# Side-chain changes in a minibinder against a Bacillales protein

A surface that mixes oily side chains with charged ones poses a chemical problem: a binder must cover the nonpolar patches without stripping water from charges that it cannot pair. The site considered here, on a pyridoxamine 5'-phosphate oxidase N-terminal domain-containing protein from Bacillales, presented such a mixture across helices, strands and loops. Every structure and binding outcome below came from computation, and none was measured experimentally.

Target sequence: MSEVVTQLSDSLYSLLQSETYVLLNTVDQESGGPTSSAISWVYAVDPSKLRLALDHRSRLVGNLKANPRATVTVFGQDTIYAINGRASVVQDPLDGVPFNMCCFDIQIDAVRNALFYGAQLVSPPEYAKVYDQRAADMLDRQVFEAMKKA

Starting binder, 67 residues: QTLADFSPEAVEALRQRFINFAAELFRNGGFGNPDLPEDQTEMTDDERENVEEAADEYALEELLAAQ

In silico complex, binder last:
Amino acid sequence: MSEVVTQLSDSLYSLLQSETYVLLNTVDQESGGPTSSAISWVYAVDPSKLRLALDHRSRLVGNLKANPRATVTVFGQDTIYAINGRASVVQDPLDGVPFNMCCFDIQIDAVRNALFYGAQLVSPPEYAKVYDQRAADMLDRQVFEAMKKA
Amino acid sequence: QTLADFSPEAVEALRQRFINFAAELFRNGGFGNPDLPEDQTEMTDDERENVEEAADEYALEELLAAQ
């Protein structure tokens, strides 16, 4: 039997070095059931660790503090990755951003191909910013810079 | 160079553009995530102060890039 993969491949690590759209799955504090939410303030600190930032008002913050188990689902060029790990607070509030945010690390304990055998992802989903692009890009830069300094 | 080196009208226009963006993002959740409570749509005084500082930085960057 092959061993559990606990580190990001070079390609997945590279994908997570720039802003990318992912799904964050958490355990809901109230229901105990799974949740799924799209986020973009996420990057790979190293091949075994992710970092993300969330608005302090978010339900996701409470969920991660109550149960640190999480999955990050990433849409790659030809497949879907499920990255399992455990969250811990790095900085709350995150310094250097205009909104009150909580910054988490996710220590990776498994990386899995989430696409069924015999298939390839042909066109990963894309999103567009519909806000003021230049202001949005500056905020993104501030959040990523703050996370890297945390 | 500092903001004092530029037209006060140009500075204020750019500051207000960022402030409006930030208020809209705060109200609607923006990029952080979609799971925000419906009844917490007002920034705190500290958040407003931080947005004003970010607006100054935004205006300076835009003005320097335009030179």

In the starting model, the binder's two helices faced a target loop around Phe99 and a target helix bearing Arg134, Ala135 and Met138. The binder's connecting loop ran past target Trp41, Asp55 and Arg57. Each design was made from the best one so far, called the working design, and judged against it. All changes were to the binder.

## 1. p.Phe21Leu and p.Glu47Tyr

Predicted affinity fell with p.Phe21Leu and p.Glu47Tyr, and neither was kept. In the binder's first helix, Phe21 had nestled among target Tyr131, Ala135, Ala136 and Leu139. In its second, Glu47 had hydrogen-bonded to the backbone of target Asn100. This design could not be placed reliably on the target, so its contacts were unknown, and either change could have been responsible.

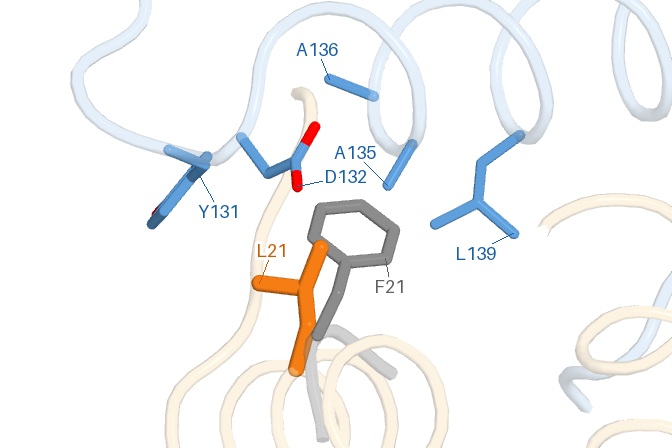
The p.Phe21Leu change, old side chain gray and new one orange, with target Tyr131, Asp132, Ala135, Ala136 and Leu139 in blue. Dashes in these pictures mark polar contacts in a single prediction; the text follows the consensus of the predictions, so the two can differ.

## 2. p.Arg17Thr and p.Pro34Leu

Together, p.Arg17Thr and p.Pro34Leu left predicted binding about the same and were set aside. Binder Arg17, in the first helix, had formed a salt bridge with target Asp132, which threonine merely touched. In the loop, leucine only grazed target Ser37, where proline had rested, and binder Asp35 lost its hydrogen bond to that serine. These polar interactions therefore seemed dispensable here.

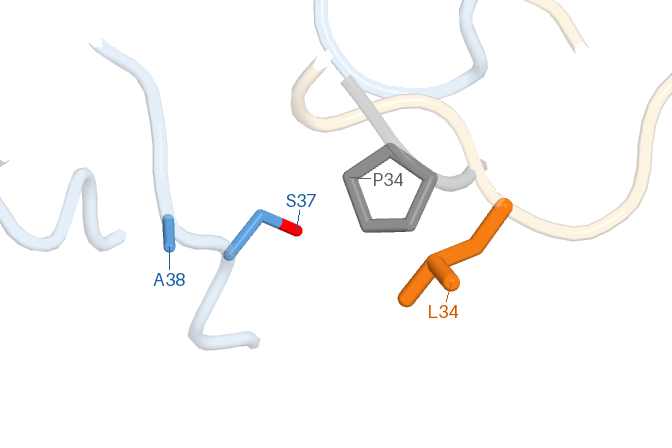
The p.Pro34Leu change beside target Ser37 and Ala38.

## 3. p.Gly30Ala

The loop change p.Gly30Ala made little difference to predicted affinity and was not retained. Glycine had brushed target Tyr131, and alanine found no consistent partner. The extra methyl group apparently fitted without doing useful work.

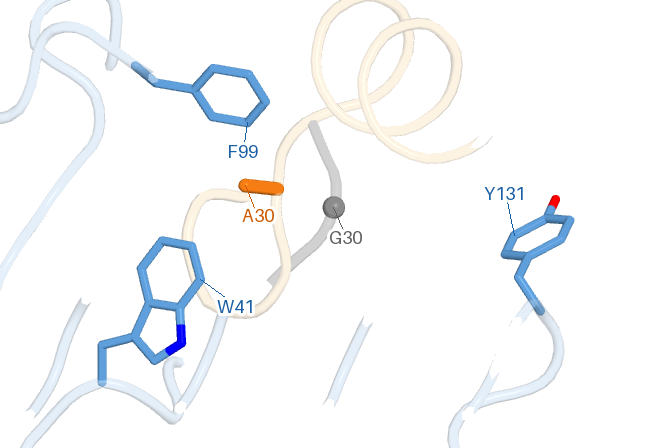
The p.Gly30Ala change with target Trp41, Phe99 and Tyr131.

## 4. p.Leu25Lys and p.Gly32Ser

Predicted binding was essentially unchanged by p.Leu25Lys with p.Gly32Ser, so the start remained the working design. Leu25, in the binder's first helix, had lain against target Phe99 and Tyr131, whereas lysine met target Trp41 and Leu139. Lysine has a long hydrocarbon stem, which may have replaced some of leucine's nonpolar contact. Binder position 32 only skimmed the target with either residue.

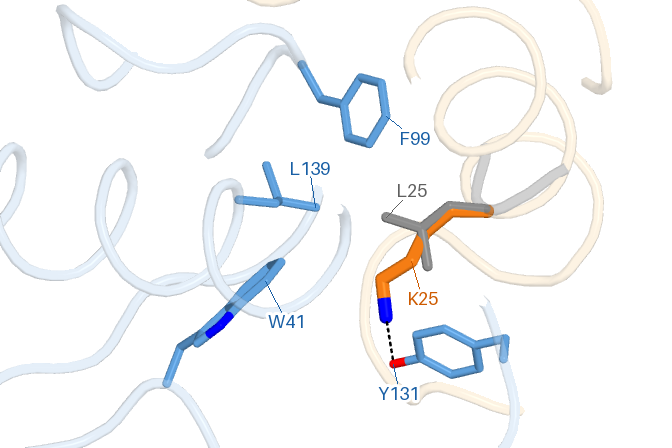
The p.Leu25Lys change among target Trp41, Phe99, Tyr131 and Leu139.

## 5. p.Tyr58Phe

With p.Tyr58Phe, the binder was predicted to bind more tightly and became the working design. Both rings, projecting from the second helix, lay against target Arg134, Ala135 and Met138, and binder Arg17 now also pressed against target Asp132. The ring's unchanged partners did not explain the gain. One possibility was that this largely nonpolar patch suited a ring without a hydroxyl, since burying an unpaired polar group costs energy.

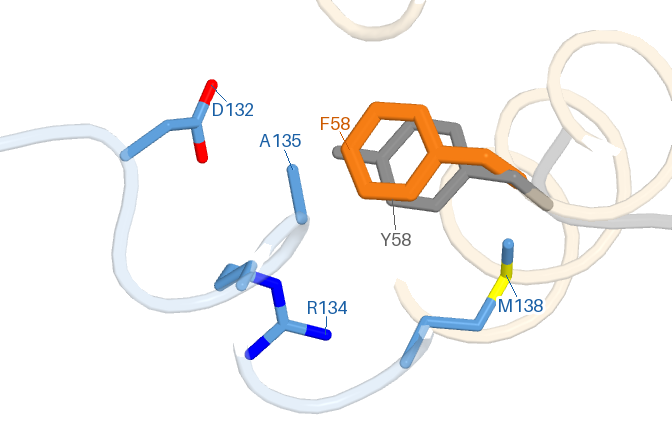
The p.Tyr58Phe change with target Asp132, Arg134, Ala135 and Met138.

## 6. p.Phe58Met

Predicted affinity fell sharply with p.Phe58Met, so phenylalanine stayed. Methionine kept the contact with target Met138 but gave up Arg134 and Ala135, and binder Glu47 lost its hydrogen bond to the backbone of target Asn100. Because this change came alone, it suggested that hydrophobicity was insufficient here: a flexible chain probably could not replace the broad face of a ring.

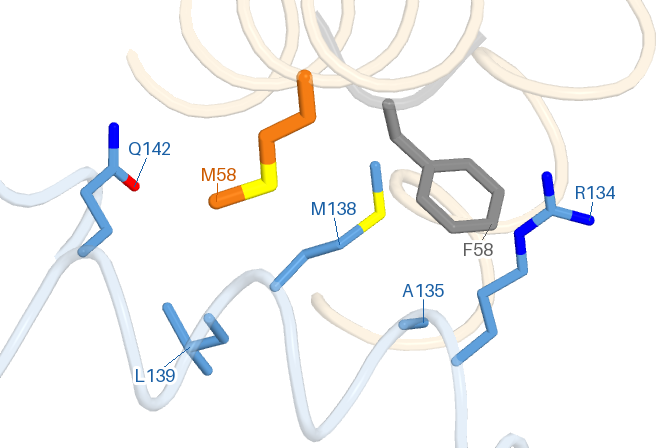
The p.Phe58Met change near target Arg134, Ala135 and Met138.

## 7. p.Arg17Pro and p.Asn50Ile

The design carrying p.Arg17Pro and p.Asn50Ile was predicted to bind far worse and was discarded. Binder Arg17 had paired with target Asp132, and Asn50, in the binder's second helix, had touched target Pro98. No trustworthy arrangement emerged for the new complex. Proline lacks the amide hydrogen used in helical hydrogen bonds, so it may have disrupted the first helix where threonine had been tolerated, although isoleucine could also have contributed.

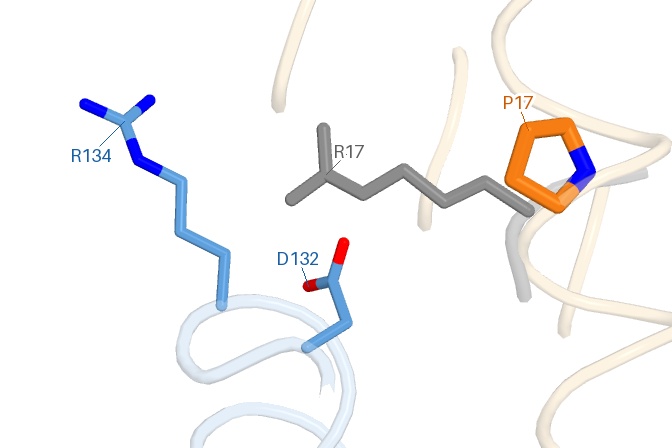
The p.Arg17Pro change with target Asp132 and Arg134.

## 8. p.Asn33Lys and p.Phe58Trp

Combining p.Asn33Lys with p.Phe58Trp greatly reduced predicted binding, and both were dropped. Asn33, in the binder's loop, had hydrogen-bonded to the backbone of target Asp55, while lysine leaned on target Trp41 instead. Tryptophan preserved phenylalanine's contacts and added a hydrogen bond to the backbone of target Arg134. The lost loop bond or the bulkier ring might have outweighed that addition.

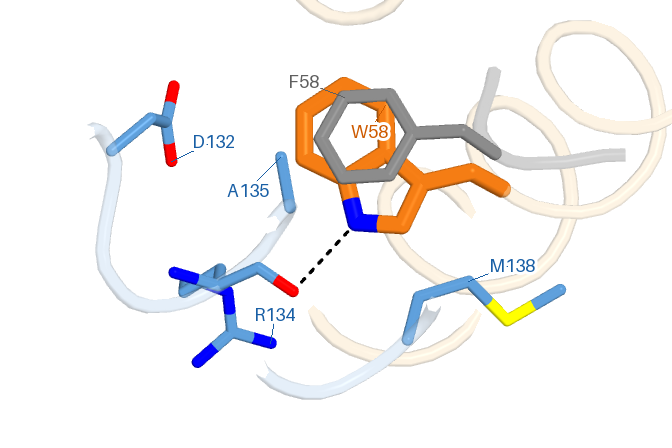
The p.Phe58Trp change beside target Asp132, Arg134, Ala135 and Met138.

## 9. p.Glu57Tyr and p.Phe58Trp

When p.Glu57Tyr accompanied p.Phe58Trp, the binder was predicted to bind more weakly, and the working design stood. Binder Glu57 had hydrogen-bonded to target Gln142, but tyrosine made only glancing contact with target Met138 and Gln142. Tryptophan again covered the same patch as phenylalanine. Its presence in both this design and the previous one cast suspicion on the larger ring, though it was never tested alone.

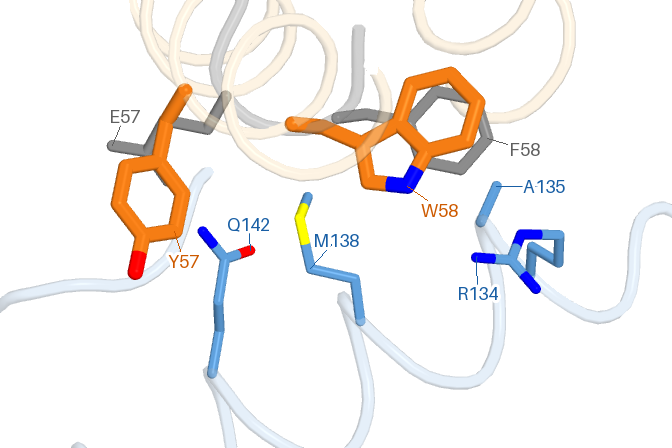
The p.Glu57Tyr and p.Phe58Trp changes with target Arg134, Ala135, Met138 and Gln142.

## 10. p.Asn50Val

On its own, p.Asn50Val was expected to hurt binding and was rejected. Valine touched target Pro98 as asparagine had, and binder Ala54 joined it, but binder Glu47 lost its hydrogen bond to the backbone of target Asn100. Valine, like the isoleucine of design 7, branches next to the backbone and is not especially favorable in helices, so it may have shifted the local geometry.

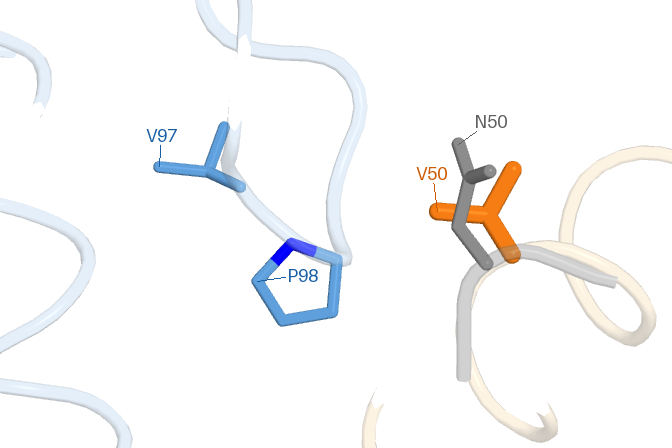
The p.Asn50Val change next to target Val97 and Pro98.

## 11. p.Phe26Lys and p.Phe31Pro

Predicted affinity rose with p.Phe26Lys and p.Phe31Pro, and both entered the working design. In the first helix, lysine maintained contact with target Arg57 and Phe99 and formed a salt bridge with target Asp55. However, it brought a positive charge near that of Arg57, and a backbone hydrogen bond to that arginine disappeared.

In the loop, binder Phe31 had touched target Trp41, Lys129, Tyr131 and Ala136, of which proline retained only Trp41. The new salt bridge or a loop stiffened by proline could have compensated, but the paired changes left the credit unassigned.

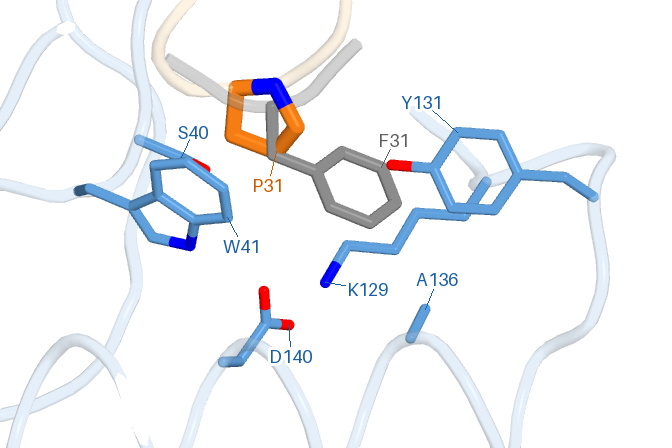
The p.Phe31Pro change with target Ser40, Trp41, Lys129, Tyr131, Ala136 and Asp140.

## 12. p.Phe18Val and p.Ala65Glu

A large fall in predicted affinity followed p.Phe18Val and p.Ala65Glu, so neither went forward. Phe18, in the binder's first helix, had spanned target Ala135 and Met138, while the shorter valine reached only Ala135. Near the end of the second helix, glutamate turned a faint contact with target Arg134 into a salt bridge, but binder Lys26 lost its bridge to target Asp55. The new charge pair apparently could not offset the losses elsewhere.

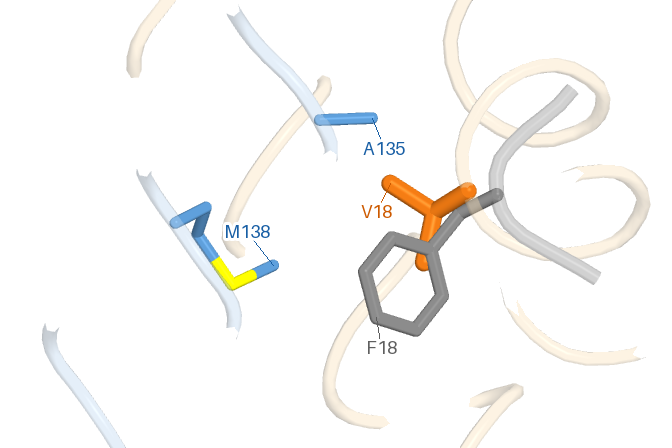
The p.Phe18Val change facing target Ala135 and Met138.

## 13. p.Arg17Tyr and p.Glu62Lys

The pair p.Arg17Tyr and p.Glu62Lys was expected to hurt binding severely and was not kept. Tyrosine replaced the salt bridge to target Asp132 with a hydrogen bond. In the second helix, lysine still lay against target Arg134 but could not pair with its charge as glutamate had. Since design 2 had tolerated losing binder Arg17, the charge reversal seemed the likelier cause, although it was not isolated.

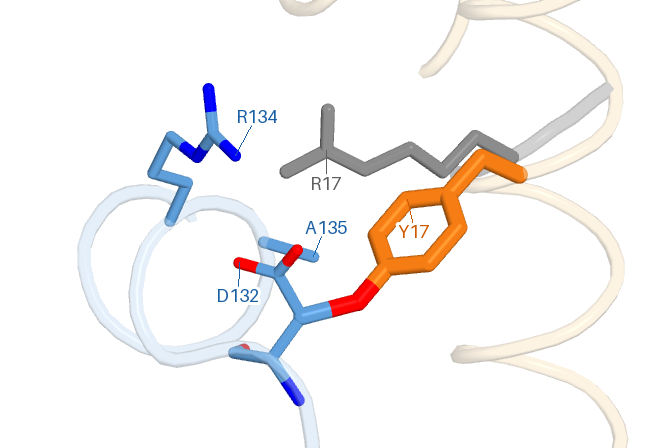
The p.Arg17Tyr change with target Asp132, Arg134 and Ala135.

## 14. p.Lys26Leu and p.Asn33Phe

Predicted binding was improved by p.Lys26Leu with p.Asn33Phe, and this became the working design. Leucine gave up the salt bridge to target Asp55 but stayed against target Arg57 and Phe99, without placing a like charge by the arginine. At binder position 33, asparagine had rested only on target Asp55, whereas phenylalanine also reached Trp41 and Phe99.

Elsewhere, binder Pro34 moved from target Ser37 to Leu54 and Ser58, and binder Glu47 gained a salt bridge with target Arg57. Better aromatic packing and reduced repulsion were both plausible contributors.

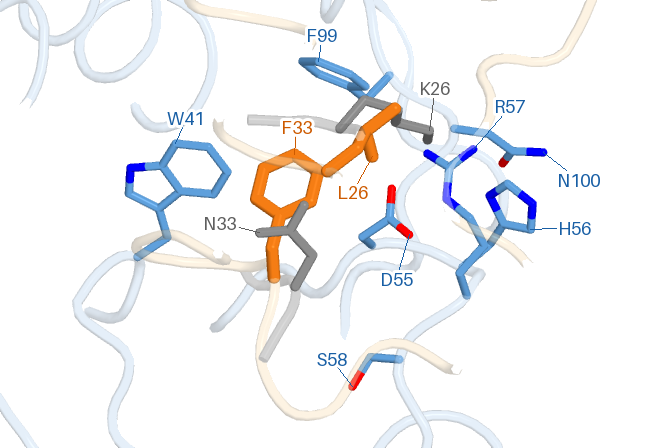
The p.Lys26Leu and p.Asn33Phe changes among target Trp41, Asp55, Arg57 and Phe99.

## 15. p.Leu36Gln

Predicted affinity held roughly steady with p.Leu36Gln, and leucine was retained. In the loop, it had lain along target Asp55, Arg57 and Ser58. Glutamine hydrogen-bonded to Asp55 and the backbone of Ser58, while binder Asp35 exchanged its bond to target Ser37 for a salt bridge with target Arg59. Polar groups must shed water to make such bonds, which may have cancelled the benefit.

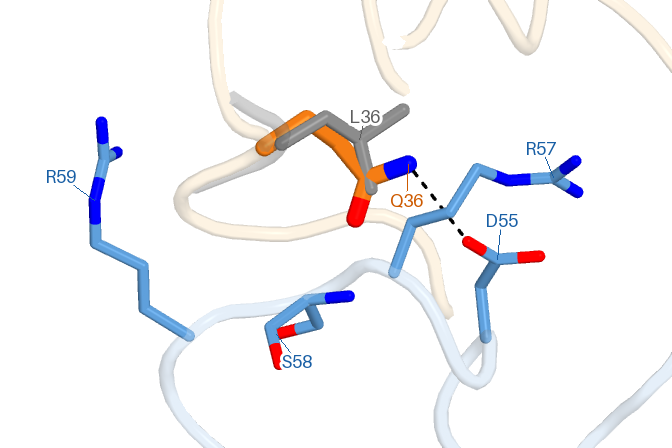
The p.Leu36Gln change beside target Asp55, Arg57, Ser58 and Arg59.

## 16. p.Leu26His

With p.Leu26His, the binder was predicted to bind about equally well, and the change was not adopted. Histidine kept leucine's contacts with target Arg57 and Phe99 and added hydrogen bonding to the arginine, but binder Glu47 lost its salt bridge to that same residue. This looked like an even trade.

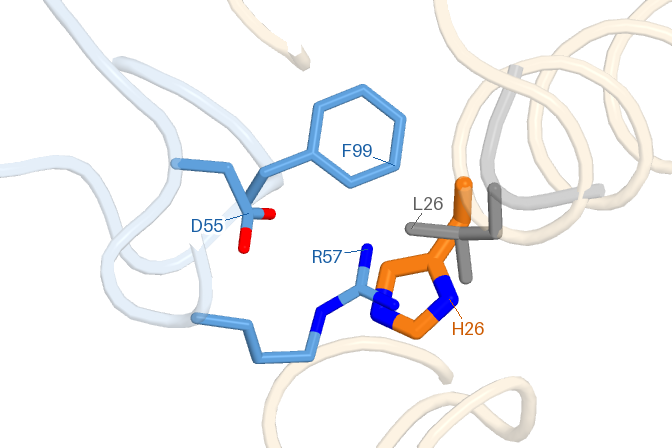
The p.Leu26His change with target Asp55, Arg57 and Phe99.

## 17. p.Met43Phe

The change p.Met43Phe was expected neither to help nor to hurt appreciably, so methionine stayed. From the binder's loop, it had scarcely reached target Arg57 and Phe99, while phenylalanine settled against Phe99. The contacts did not reveal why this closer fit brought no gain.

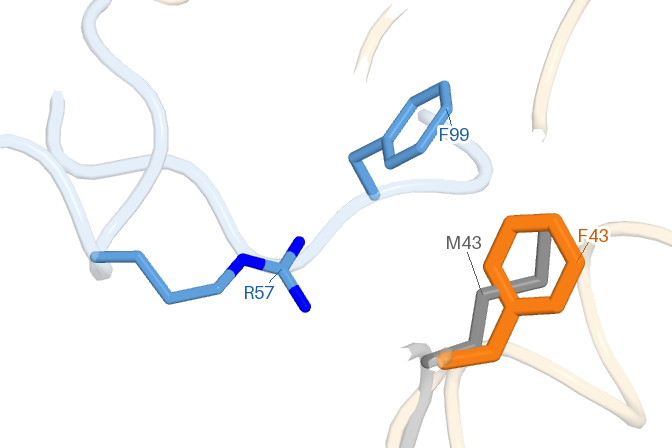
The p.Met43Phe change near target Arg57 and Phe99.

## The resulting binder

Design 14 was the best overall, with this sequence: QTLADFSPEAVEALRQRFINFAAELLRNGGPGFPDLPEDQTEMTDDERENVEEAADEFALEELLAAQ

It differed from the start by p.Phe26Leu, p.Phe31Pro, p.Asn33Phe and p.Tyr58Phe. It was predicted to bind far more tightly, and its interface was modelled with confidence.

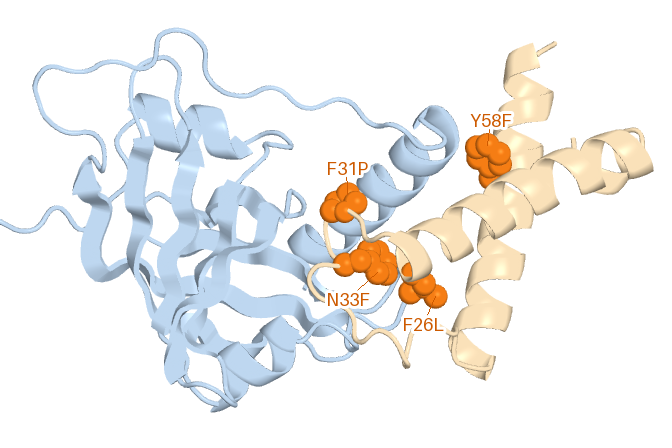
The whole final complex, with the target pale blue, the binder pale orange and the side chains that differ from the start as orange spheres.

## What this target wanted from a binder

Against the target helix, the predictions favored phenylalanine at binder positions 18, 21 and 58, covering the surface around target Ala135, Met138 and Leu139. The evidence was cleanest at position 58, where single changes placed phenylalanine above tyrosine and far above methionine. Support at 18 and 21 came only from paired changes. Around these rings, binder glutamates 57, 61 and 62 met target Gln142, Arg141 and Arg134, respectively.

Around target Trp41, Arg57 and Phe99, the favored binder combination was Leu26, Pro31 and Phe33, with histidine serving about equally at 26. The binder's loop also made backbone hydrogen bonds to target Ser40, Asp55 and Arg59. Binder Glu47 linked target Arg57 and Asn100, while binder Asn50 rested on target Pro98. Extra hydrogen bonds at binder position 36 or a ring at 43 offered no clear advantage.

The predictions argued against methionine at binder position 58 and valine at 50. Less directly, they cautioned against shrinking the rings at 18 and 21, enlarging the one at 58, putting proline within the first helix, or setting a positive charge at 62 opposite target Arg134.